Engineer: The target is a DUF1040 family protein from Herbaspirillum sp. SJZ107: MPTMRDPARIDEVLKLLREVWTLEPDLRLGQLIYNAARISEPGLSDVFSIEDSSLYKGLARYLEQIQVDRSLKPTNE

The starting antibody Fv is: VH: EVKLLESGGGLVKPGGSLKLSCTASGIILKDHGISWVRQIPEKRLEWVASILKYGVIDYPDSVAGRFTISRDNVRNILYLQMSSLRSEDTALYYCARLPDYKYWGQGTLVTVSS VL: DIVMTQAAFSNPVTLGTSASISCRSTKSLLDYSGIQRLYWYLQKPGQSPQLLIYQASNLLSGVPNRFSSSGSGTDFTLRISRVEAEDVGVYYCAQVLAVLITFGGGTKLEIK

This is the structural model for those sequences.
């Protein structure tokens, strides 16, 4: 029988992905995924091989960076 | 007015354990990443643990397997459980908000000495 | 792993003169979005660190404009144009490329 991955991860990954993408709506999905993958694995050249746990970590770090970048910029006209 | 206050430091023998707390007001810990950072007096600052909004946890190799970061989202308290303590763990321990590290507590001193 | 390098001391300065503090990283701090993830902190005697400059060149609100920072990639410089007594302390550079922070060893600024 093939190896099974925990299906409960799907909701967790998609919830975080949606949150990050909602803050960066002008990025294509593939671009956003590639950026997240490189945050957790900076030398990455092959997104195909990244494990979901590593991508999740990258997405979580990505979210923290976006939120800080927004909080440091003053709101000016 | 974000306020962070560390507590739980003290004197402990090598091989011992200690649990630090960081109480927070003006910030909801479940919504923000937060770290423990330590400093040997007048020496280098060293990051030792972080926990992000969605529960992603990281440690450096120097403390991995010995330290455990956690938080109580109901009480709004961050913890650092330290075990197998060594003399090189002697430091002032701060909590600080990620990722800009703009908000710091005053620190709590841990002394590991025979 | 990224190593942040600073000299342990700047030359002691006379009040009102300029000071410069250098910082070097072993890897480029330019991230995927073109942001230099280099931060500067001041730790005054007996205090916790305070953020001065974020993203290599941006002054945090409330920090005097006599502080500035320049550089890119691996080499960065903090400059204080008219040193005041309140500027005494240890200046740390830090990288925050992947949210996890690595500090330099700190550079102590002293008044003659």
């Amino acid at each position: 029988m093939p190896t099974m991955r925990d299906p409960a991860r799907i909701d967790e990954v998609l919830k975080l992905l949606r949150e990050v993408w909602t803050l960066e709506p002008d990025l294509r999905l593939g671009q956003l995924i590639y950026n997240a993958a490189r945050i957790s694995e900076p030398g990455l050249s092959d997104v195909f091989s990244i494990e979901d746990s590593s991508l999740y970590k990258g997405l979580a770090r990505y979210l923290e960076q976006i939120q800080v970048d927004r909080s440091l910029k003053p709101t000016n006209e | 007015e974000v306020k962070l206050l560390e507590s739980g430091g003290g004197l402990v023998k090598p091989g011992g354990s200690l649990k630090l707390s960081c109480t927070a007001s003006g910030i909801i810990l479940k919504d923000h990443g937060i770290s423990w950072v330590r400093q040997i007096p007048e020496k280098r600052l060293e990051w030792v643990a972080s926990i992000l909004k969605y529960g992603v946890i990281d440690y450096p190799d120097s403390v991995a397997g010995r330290f455990t970061i956690s938080r109580d989202n109901v009480r709004n308290i961050l913890y650092l459980q330290m075990s197998s303590l060594r003399s090189e763990d002697t430091a002032l321990y701060y909590c600080a908000r990620l990722p800009d590290y703009k908000y710091w507590g005053q620190g709590t001193l841990v002394t590991v000495s025979s | 792993d990224i190593v942040m390098t600073q000299a342990a001391f700047s030359n002691p300065v006379t009040l009102g003169t300029s000071a410069s503090i250098s910082c070097r990283s072993t890897k480029s701090l330019l991230d995927y979005s073109g942001i230099q993830r280099l931060y500067w902190y001041l730790q005054k005697p007996g205090q916790s660190p305070q953020l001065l400059i974020y993203q290599a060149s941006n002054l945090l609100s409330g920090v005097p404009n006599r502080f500035s920072s320049s550089g890119s990639g691996t080499d960065f410089t903090l400059r204080i144009s008219r040193v005041e007594a309140e500027d005494v302390g240890v200046y740390y550079c830090a990288q925050v490329l992947a949210v996890l922070i690595t500090f330099g060893g700190g550079t102590k600024l002293e008044i003659k």

How does it sit?

Analyst: Every structure and binding change here is computed, not measured. HC and LC mark the antibody's heavy and light chains, each numbered sequentially; residues without a chain label are the target's.

The site is mostly helical. HC Lys53 and HC Tyr54 engage Glu19, HC Asp58 forms salt bridges with Lys57 and Arg61, and the HC Gly33 backbone hydrogen-bonds to Glu64. LC Tyr32 lies against Asn35, Ile39 and Tyr62, while LC Arg37 pairs with Asp69.

Engineer: What happens with HC p.Leu52Ile + LC p.Tyr32Ala + LC p.Tyr54Thr?

Analyst: Predicted binding is greatly reduced. Originally, HC Leu52 touches Ala60, Arg61 and Glu64, LC Tyr32 hydrogen-bonds to Gln65, and LC Tyr54 holds Leu72. Removing two aromatic rings probably costs packing, but the variant cannot be placed reliably.

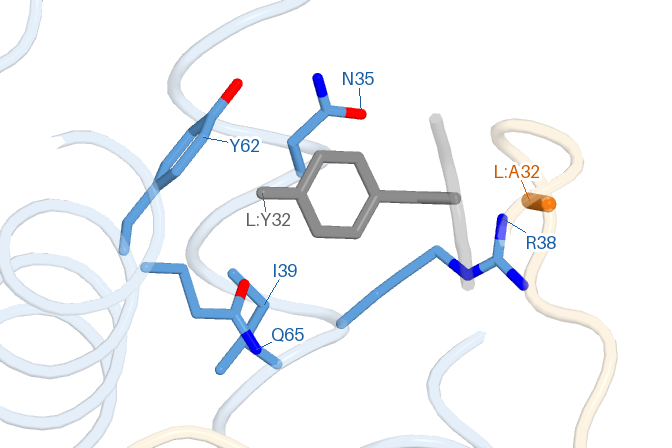
LC p.Tyr32Ala is overlaid on the earlier pose near Asn35, Ile39 and Tyr62, with the old side chain gray, the new orange and target residues blue. In every panel, a dashed line is a polar contact in that particular model; the description keeps to bonds found in a majority of the models.

Engineer: And HC p.Val56Thr + LC p.Tyr32Arg?

Analyst: It comes out far behind the start in the prediction, with no dependable pose. HC Val56 normally rests against Tyr56, Lys57 and Ala60. Both substitutions make packing positions more polar, which may be the difficulty.

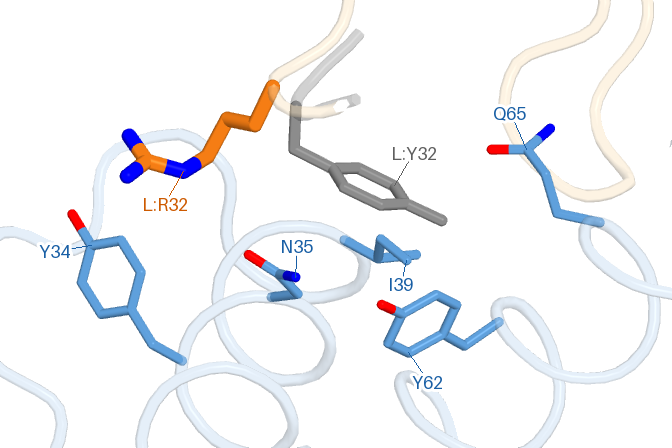
LC p.Tyr32Arg is shown with Asn35, Ile39, Tyr62 and Gln65.

Engineer: What about HC p.Asp58Leu alone?

Analyst: It is predicted to bind much worse. Its placement is uncertain, but leucine cannot replace the aspartate's salt bridges to Lys57 and Arg61.

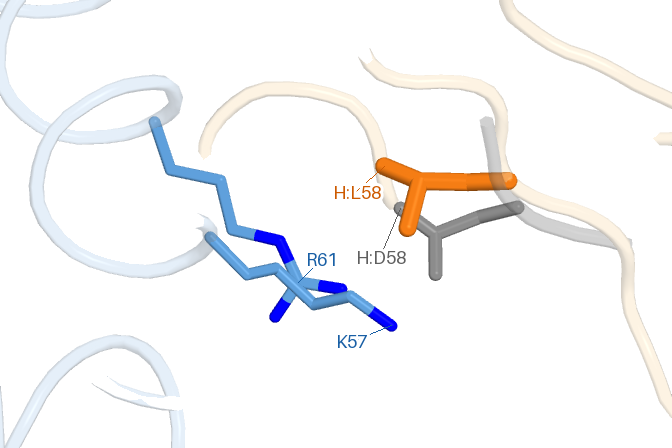
HC p.Asp58Leu is overlaid on the earlier pose beside Lys57 and Arg61.

Engineer: And HC p.Asp58Gly?

Analyst: Predicted binding is again sharply reduced, and the pose unresolved. Since a bulky residue and a tiny one both suffer, the missing negative charge is the likely cause.

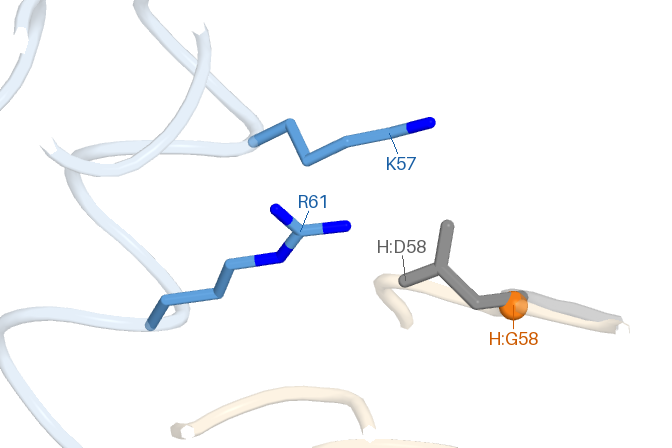
HC p.Asp58Gly is superimposed on the earlier pose near Lys57 and Arg61.

Engineer: How does HC p.Gly33Ala + LC p.Tyr32Phe fare?

Analyst: Predicted binding is improved, making this the current lead. HC Ala33 rests against Glu64, replacing glycine's backbone hydrogen bond, while HC Leu52 loses touch with that glutamate. LC Phe32 gives up the Gln65 bond and Tyr62 contact but covers Asn35, Arg38 and Ile39. The hydroxyl appears dispensable, though neither substitution can take sole credit.

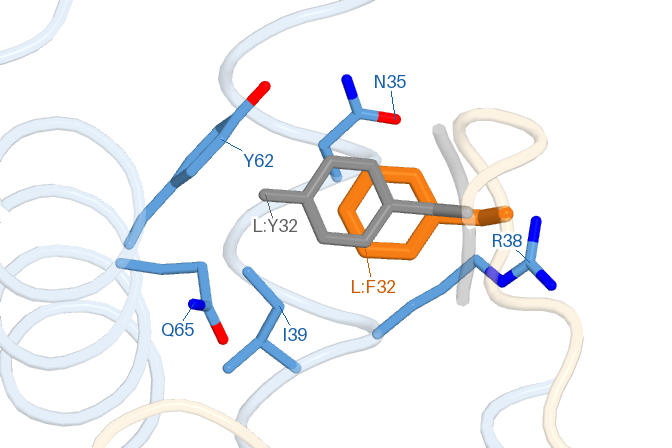
LC p.Tyr32Phe appears with Asn35, Arg38, Ile39 and Gln65.

Engineer: From that lead, what does HC p.Asp58Gly + LC p.Arg37Leu + LC p.Leu100Phe do?

Analyst: It falls far behind in the prediction, without a trustworthy pose. LC Leu100 only grazes Arg61 in the lead, so I suspect the removed salt bridges: HC Asp58 with Lys57 and Arg61, and LC Arg37 with Asp69.

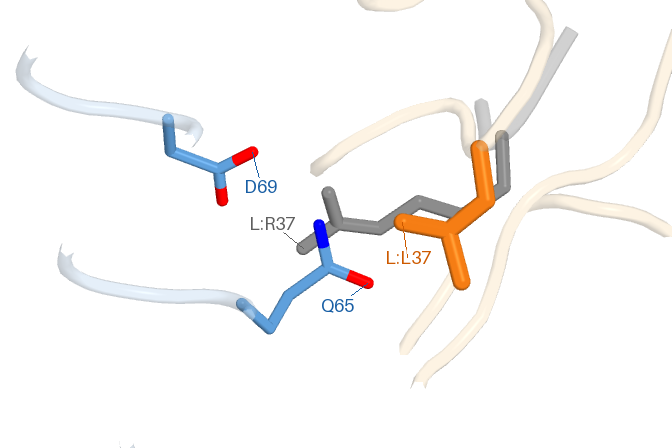
LC p.Arg37Leu is overlaid on the earlier pose beside Gln65 and Asp69.

Engineer: What about LC p.Phe32Gln + LC p.Leu100Gln?

Analyst: Predicted binding is heavily reduced. The new contacts are uncertain, but flexible, polar glutamine is probably a poor replacement for the ring lying over Ile39 and its neighbors.

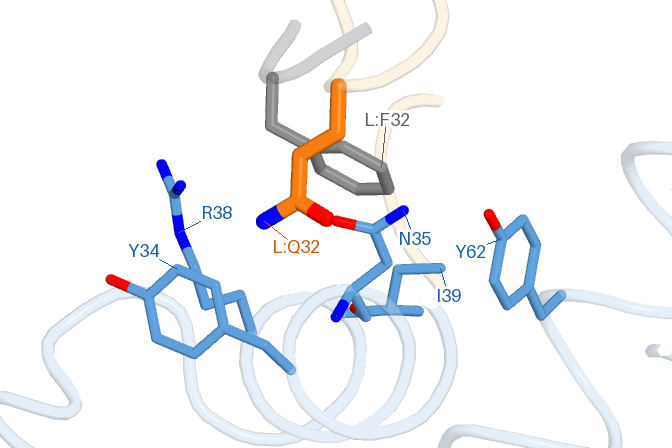
LC p.Phe32Gln is superimposed on the earlier pose near Asn35, Arg38 and Ile39.

Engineer: And LC p.Phe32Arg by itself?

Analyst: That is predicted to bind far worse. Aromatic packing gives way to a positive charge near Arg38, suggesting repulsion on top of the ring's loss.

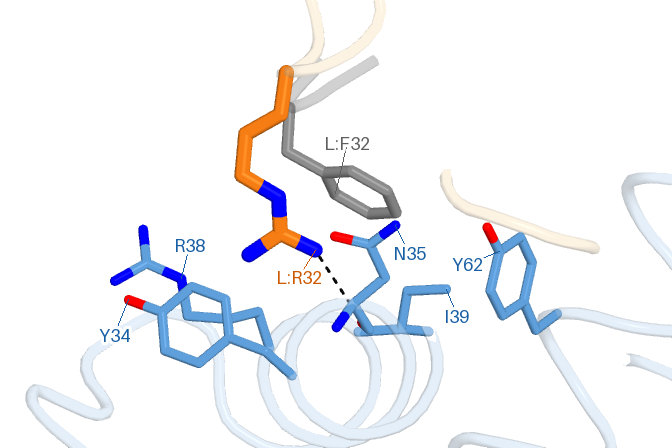
LC p.Phe32Arg is drawn with Asn35, Arg38 and Ile39.

Engineer: What comes of HC p.Leu29Val + HC p.Tyr54Lys?

Analyst: Predicted binding is essentially unchanged, so the lead stays. HC position 29 makes no lasting contact either way. HC Lys54 keeps the Leu16 contact and replaces tyrosine's hydrogen bond to Glu19 with a salt bridge. Meanwhile HC Lys53 loses its own Glu19 bridge and bonds to Gln67, so gains and losses may cancel.

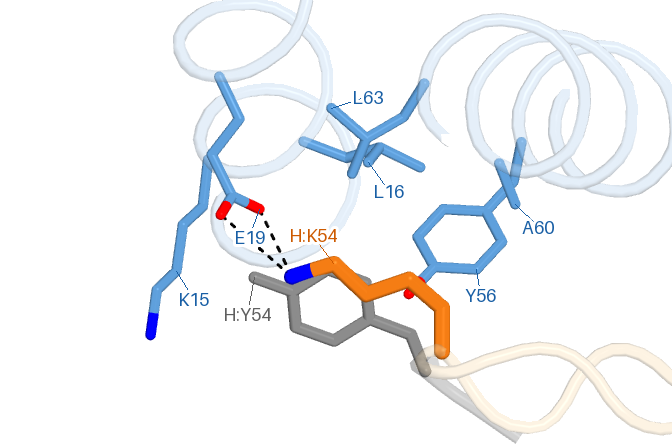
HC p.Tyr54Lys is shown with Leu16, Glu19 and Ala60.

Engineer: How about HC p.Asp58Asn + LC p.Phe32Leu?

Analyst: Predicted binding is reduced. HC Asn58 offers a hydrogen bond to Arg61 in place of the salt bridges, and LC Leu32 retains Arg38 but lets go of Asn35 and Ile39. Either loss could matter.

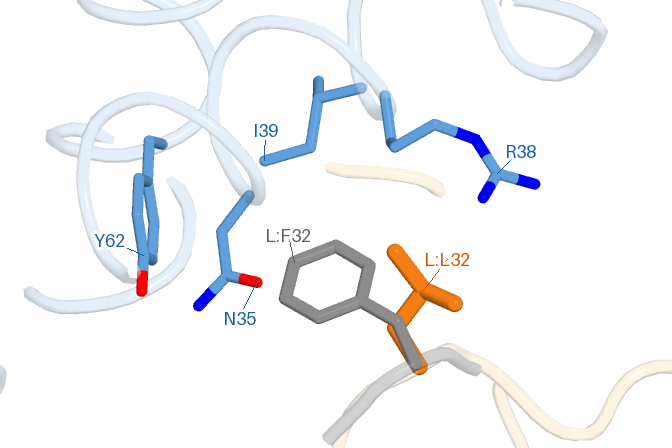
LC p.Phe32Leu appears beside Asn35, Arg38 and Ile39.

Engineer: And the round with HC p.Val56Met + LC p.Tyr39Leu?

Analyst: It comes out behind in the prediction. HC Met56 keeps Tyr56 and Lys57 but misses Ala60, so compact valine may fit better. LC Leu39 loses tyrosine's faint contacts with Gln65, Asp69 and Leu72, and the LC Ala98 backbone bond to Gln65 also disappears.

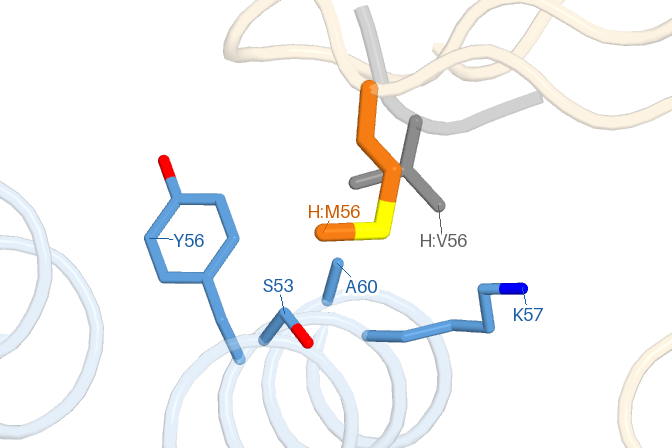
HC p.Val56Met is drawn with Tyr56, Lys57 and Ala60.

Engineer: What does HC p.His32Arg do?

Analyst: It is predicted to bind better and becomes the current lead. Histidine makes no stable contact, whereas the longer, positive arginine reaches Gln67 and forms a salt bridge with Glu64. The HC Ala33 backbone also gains a hydrogen bond to Glu64. Engaging that acid more fully likely explains the gain.

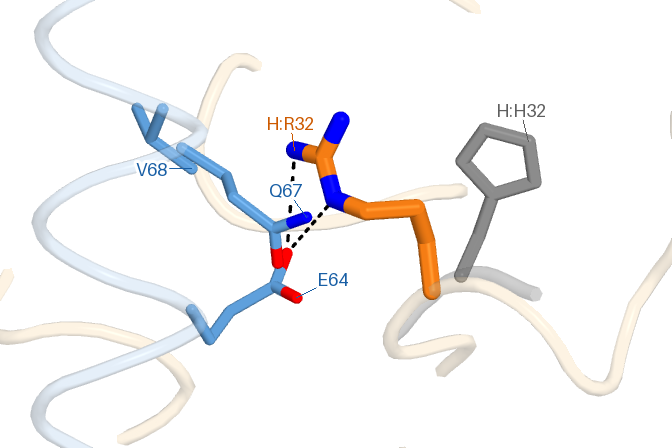
HC p.His32Arg is shown with Glu64, Gln67 and Val68.

Engineer: Then HC p.Arg32Asn + LC p.Leu100Tyr?

Analyst: Predicted binding is reduced. HC Asn32 holds neither Glu64 nor Gln67. LC Tyr100 adds a hydrogen bond to the existing Arg61 contact, but apparently that does not compensate.

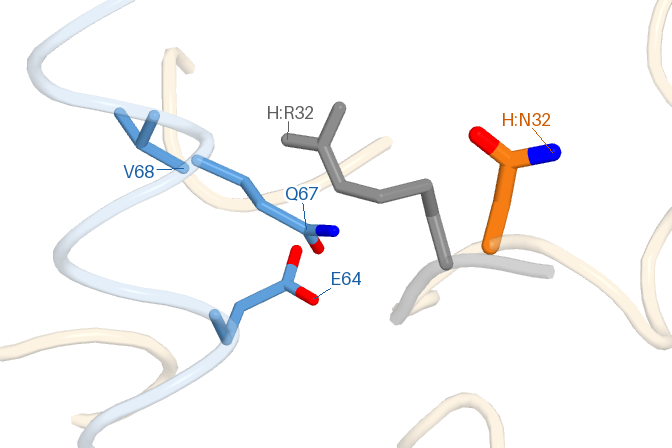
HC p.Arg32Asn appears with Glu64, Gln67 and Val68.

Engineer: What about HC p.Tyr54Asn + HC p.Asp100Leu?

Analyst: This pair is predicted to bind worse. HC Asn54 loses the ring's packing against Lys15, Leu16 and Glu19 and its Glu19 hydrogen bond. HC Leu100 only brushes Leu72, where aspartate rests against it. HC Arg32 also releases Glu64 and Gln67, so the cost may extend beyond the substituted sites.

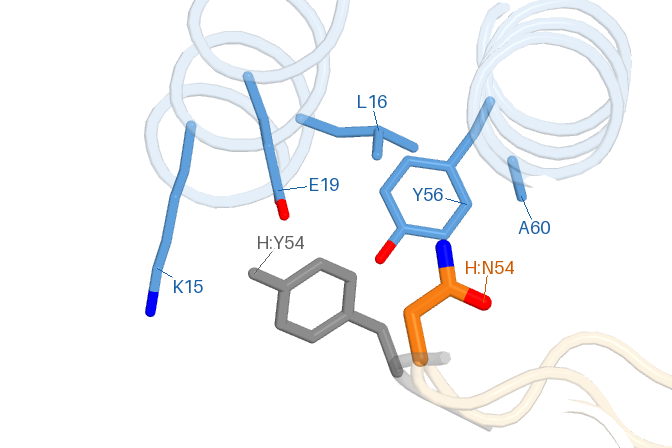
HC p.Tyr54Asn is drawn beside Lys15, Leu16 and Glu19.

Engineer: And HC p.Leu52Tyr + HC p.Pro99Leu + HC p.Asp100Ala?

Analyst: It comes out ahead in the prediction and is carried forward as the current lead. HC Tyr52 keeps Arg61 and trades Ala60 for Glu64, HC Leu99 retains proline's Val68 contact, and HC Ala100 merely skims Leu72. Elsewhere, the HC Ile57 backbone bonds to Lys57, LC Leu60 meets Leu72 and LC Val99 meets Arg61, while LC Ala98 releases Gln65. The benefit may lie in this broader adjustment, and no single substitution is isolated.

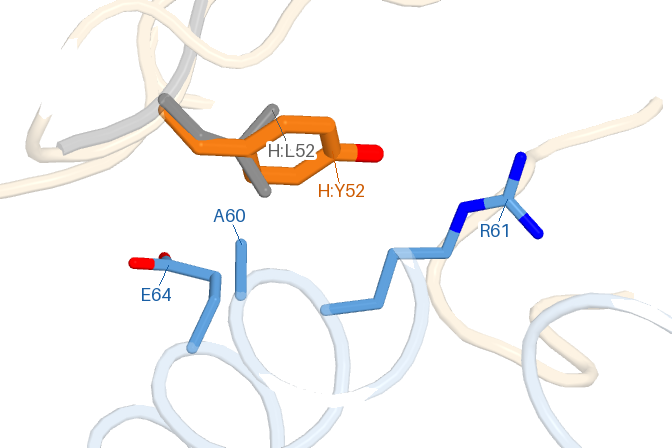
HC p.Leu52Tyr is shown with Ala60, Arg61 and Glu64.

Engineer: How does LC p.Arg37Pro + LC p.Val99Ser fare?

Analyst: Predicted binding is greatly reduced. LC Pro37 loses the Asp69 salt bridge and most contact with Gln65, while LC Ser99 keeps Arg61 but drops Gln65. The antibody shifts, bringing LC Ala98 against Pro42 and breaking the links from HC Ile57 and HC Asp58 to Lys57. These LC positions may therefore help seat both chains.

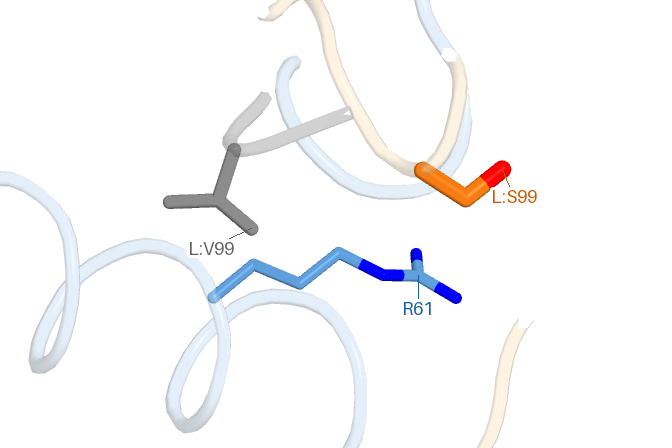
LC p.Val99Ser appears beside Arg61, with the old binder overlaid on the new pose.

Engineer: Which design is best overall?

Analyst: The one carrying HC p.His32Arg + HC p.Gly33Ala + HC p.Leu52Tyr + HC p.Pro99Leu + HC p.Asp100Ala + LC p.Tyr32Phe. It has a confidently modelled interface and is predicted to bind far better than the start: VH: EVKLLESGGGLVKPGGSLKLSCTASGIILKDRAISWVRQIPEKRLEWVASIYKYGVIDYPDSVAGRFTISRDNVRNILYLQMSSLRSEDTALYYCARLLAYKYWGQGTLVTVSS VL: DIVMTQAAFSNPVTLGTSASISCRSTKSLLDFSGIQRLYWYLQKPGQSPQLLIYQASNLLSGVPNRFSSSGSGTDFTLRISRVEAEDVGVYYCAQVLAVLITFGGGTKLEIK

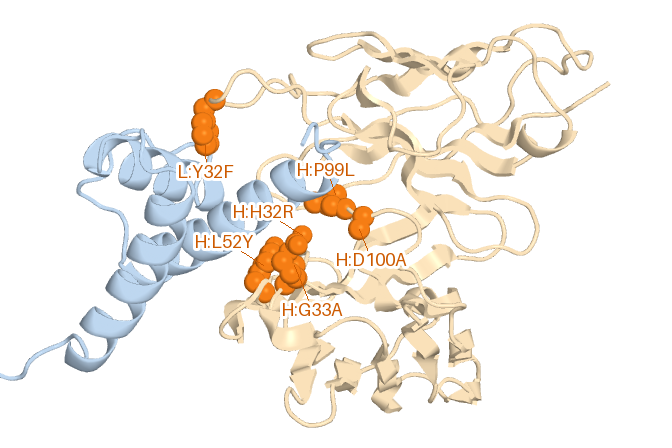
The final complex shows the target in pale blue and the binder in pale orange, with substituted side chains as orange spheres.

Engineer: So what does this target want from a binder?

Analyst: The predictions favor complementary charges along its helices: an acid at HC 58 for Lys57 and Arg61, arginine at HC 32 for Glu64, and probably arginine at LC 37 for Asp69. They also favor an aromatic ring at LC 32 over Asn35, Arg38 and Ile39.

With less certainty, because these substitutions come in groups, HC 54 suits a side chain long enough to reach Leu16 and bond with Glu19, HC 56 suits compact valine, and HC Ala33 and HC Tyr52 fit around Glu64. Leucines at HC 99 and LC 60 cover the hydrophobic Val68 and Leu72.

The predictions argue against neutralizing HC Asp58, placing positive charge beside Arg38, or swapping the contacting aromatic rings for short side chains.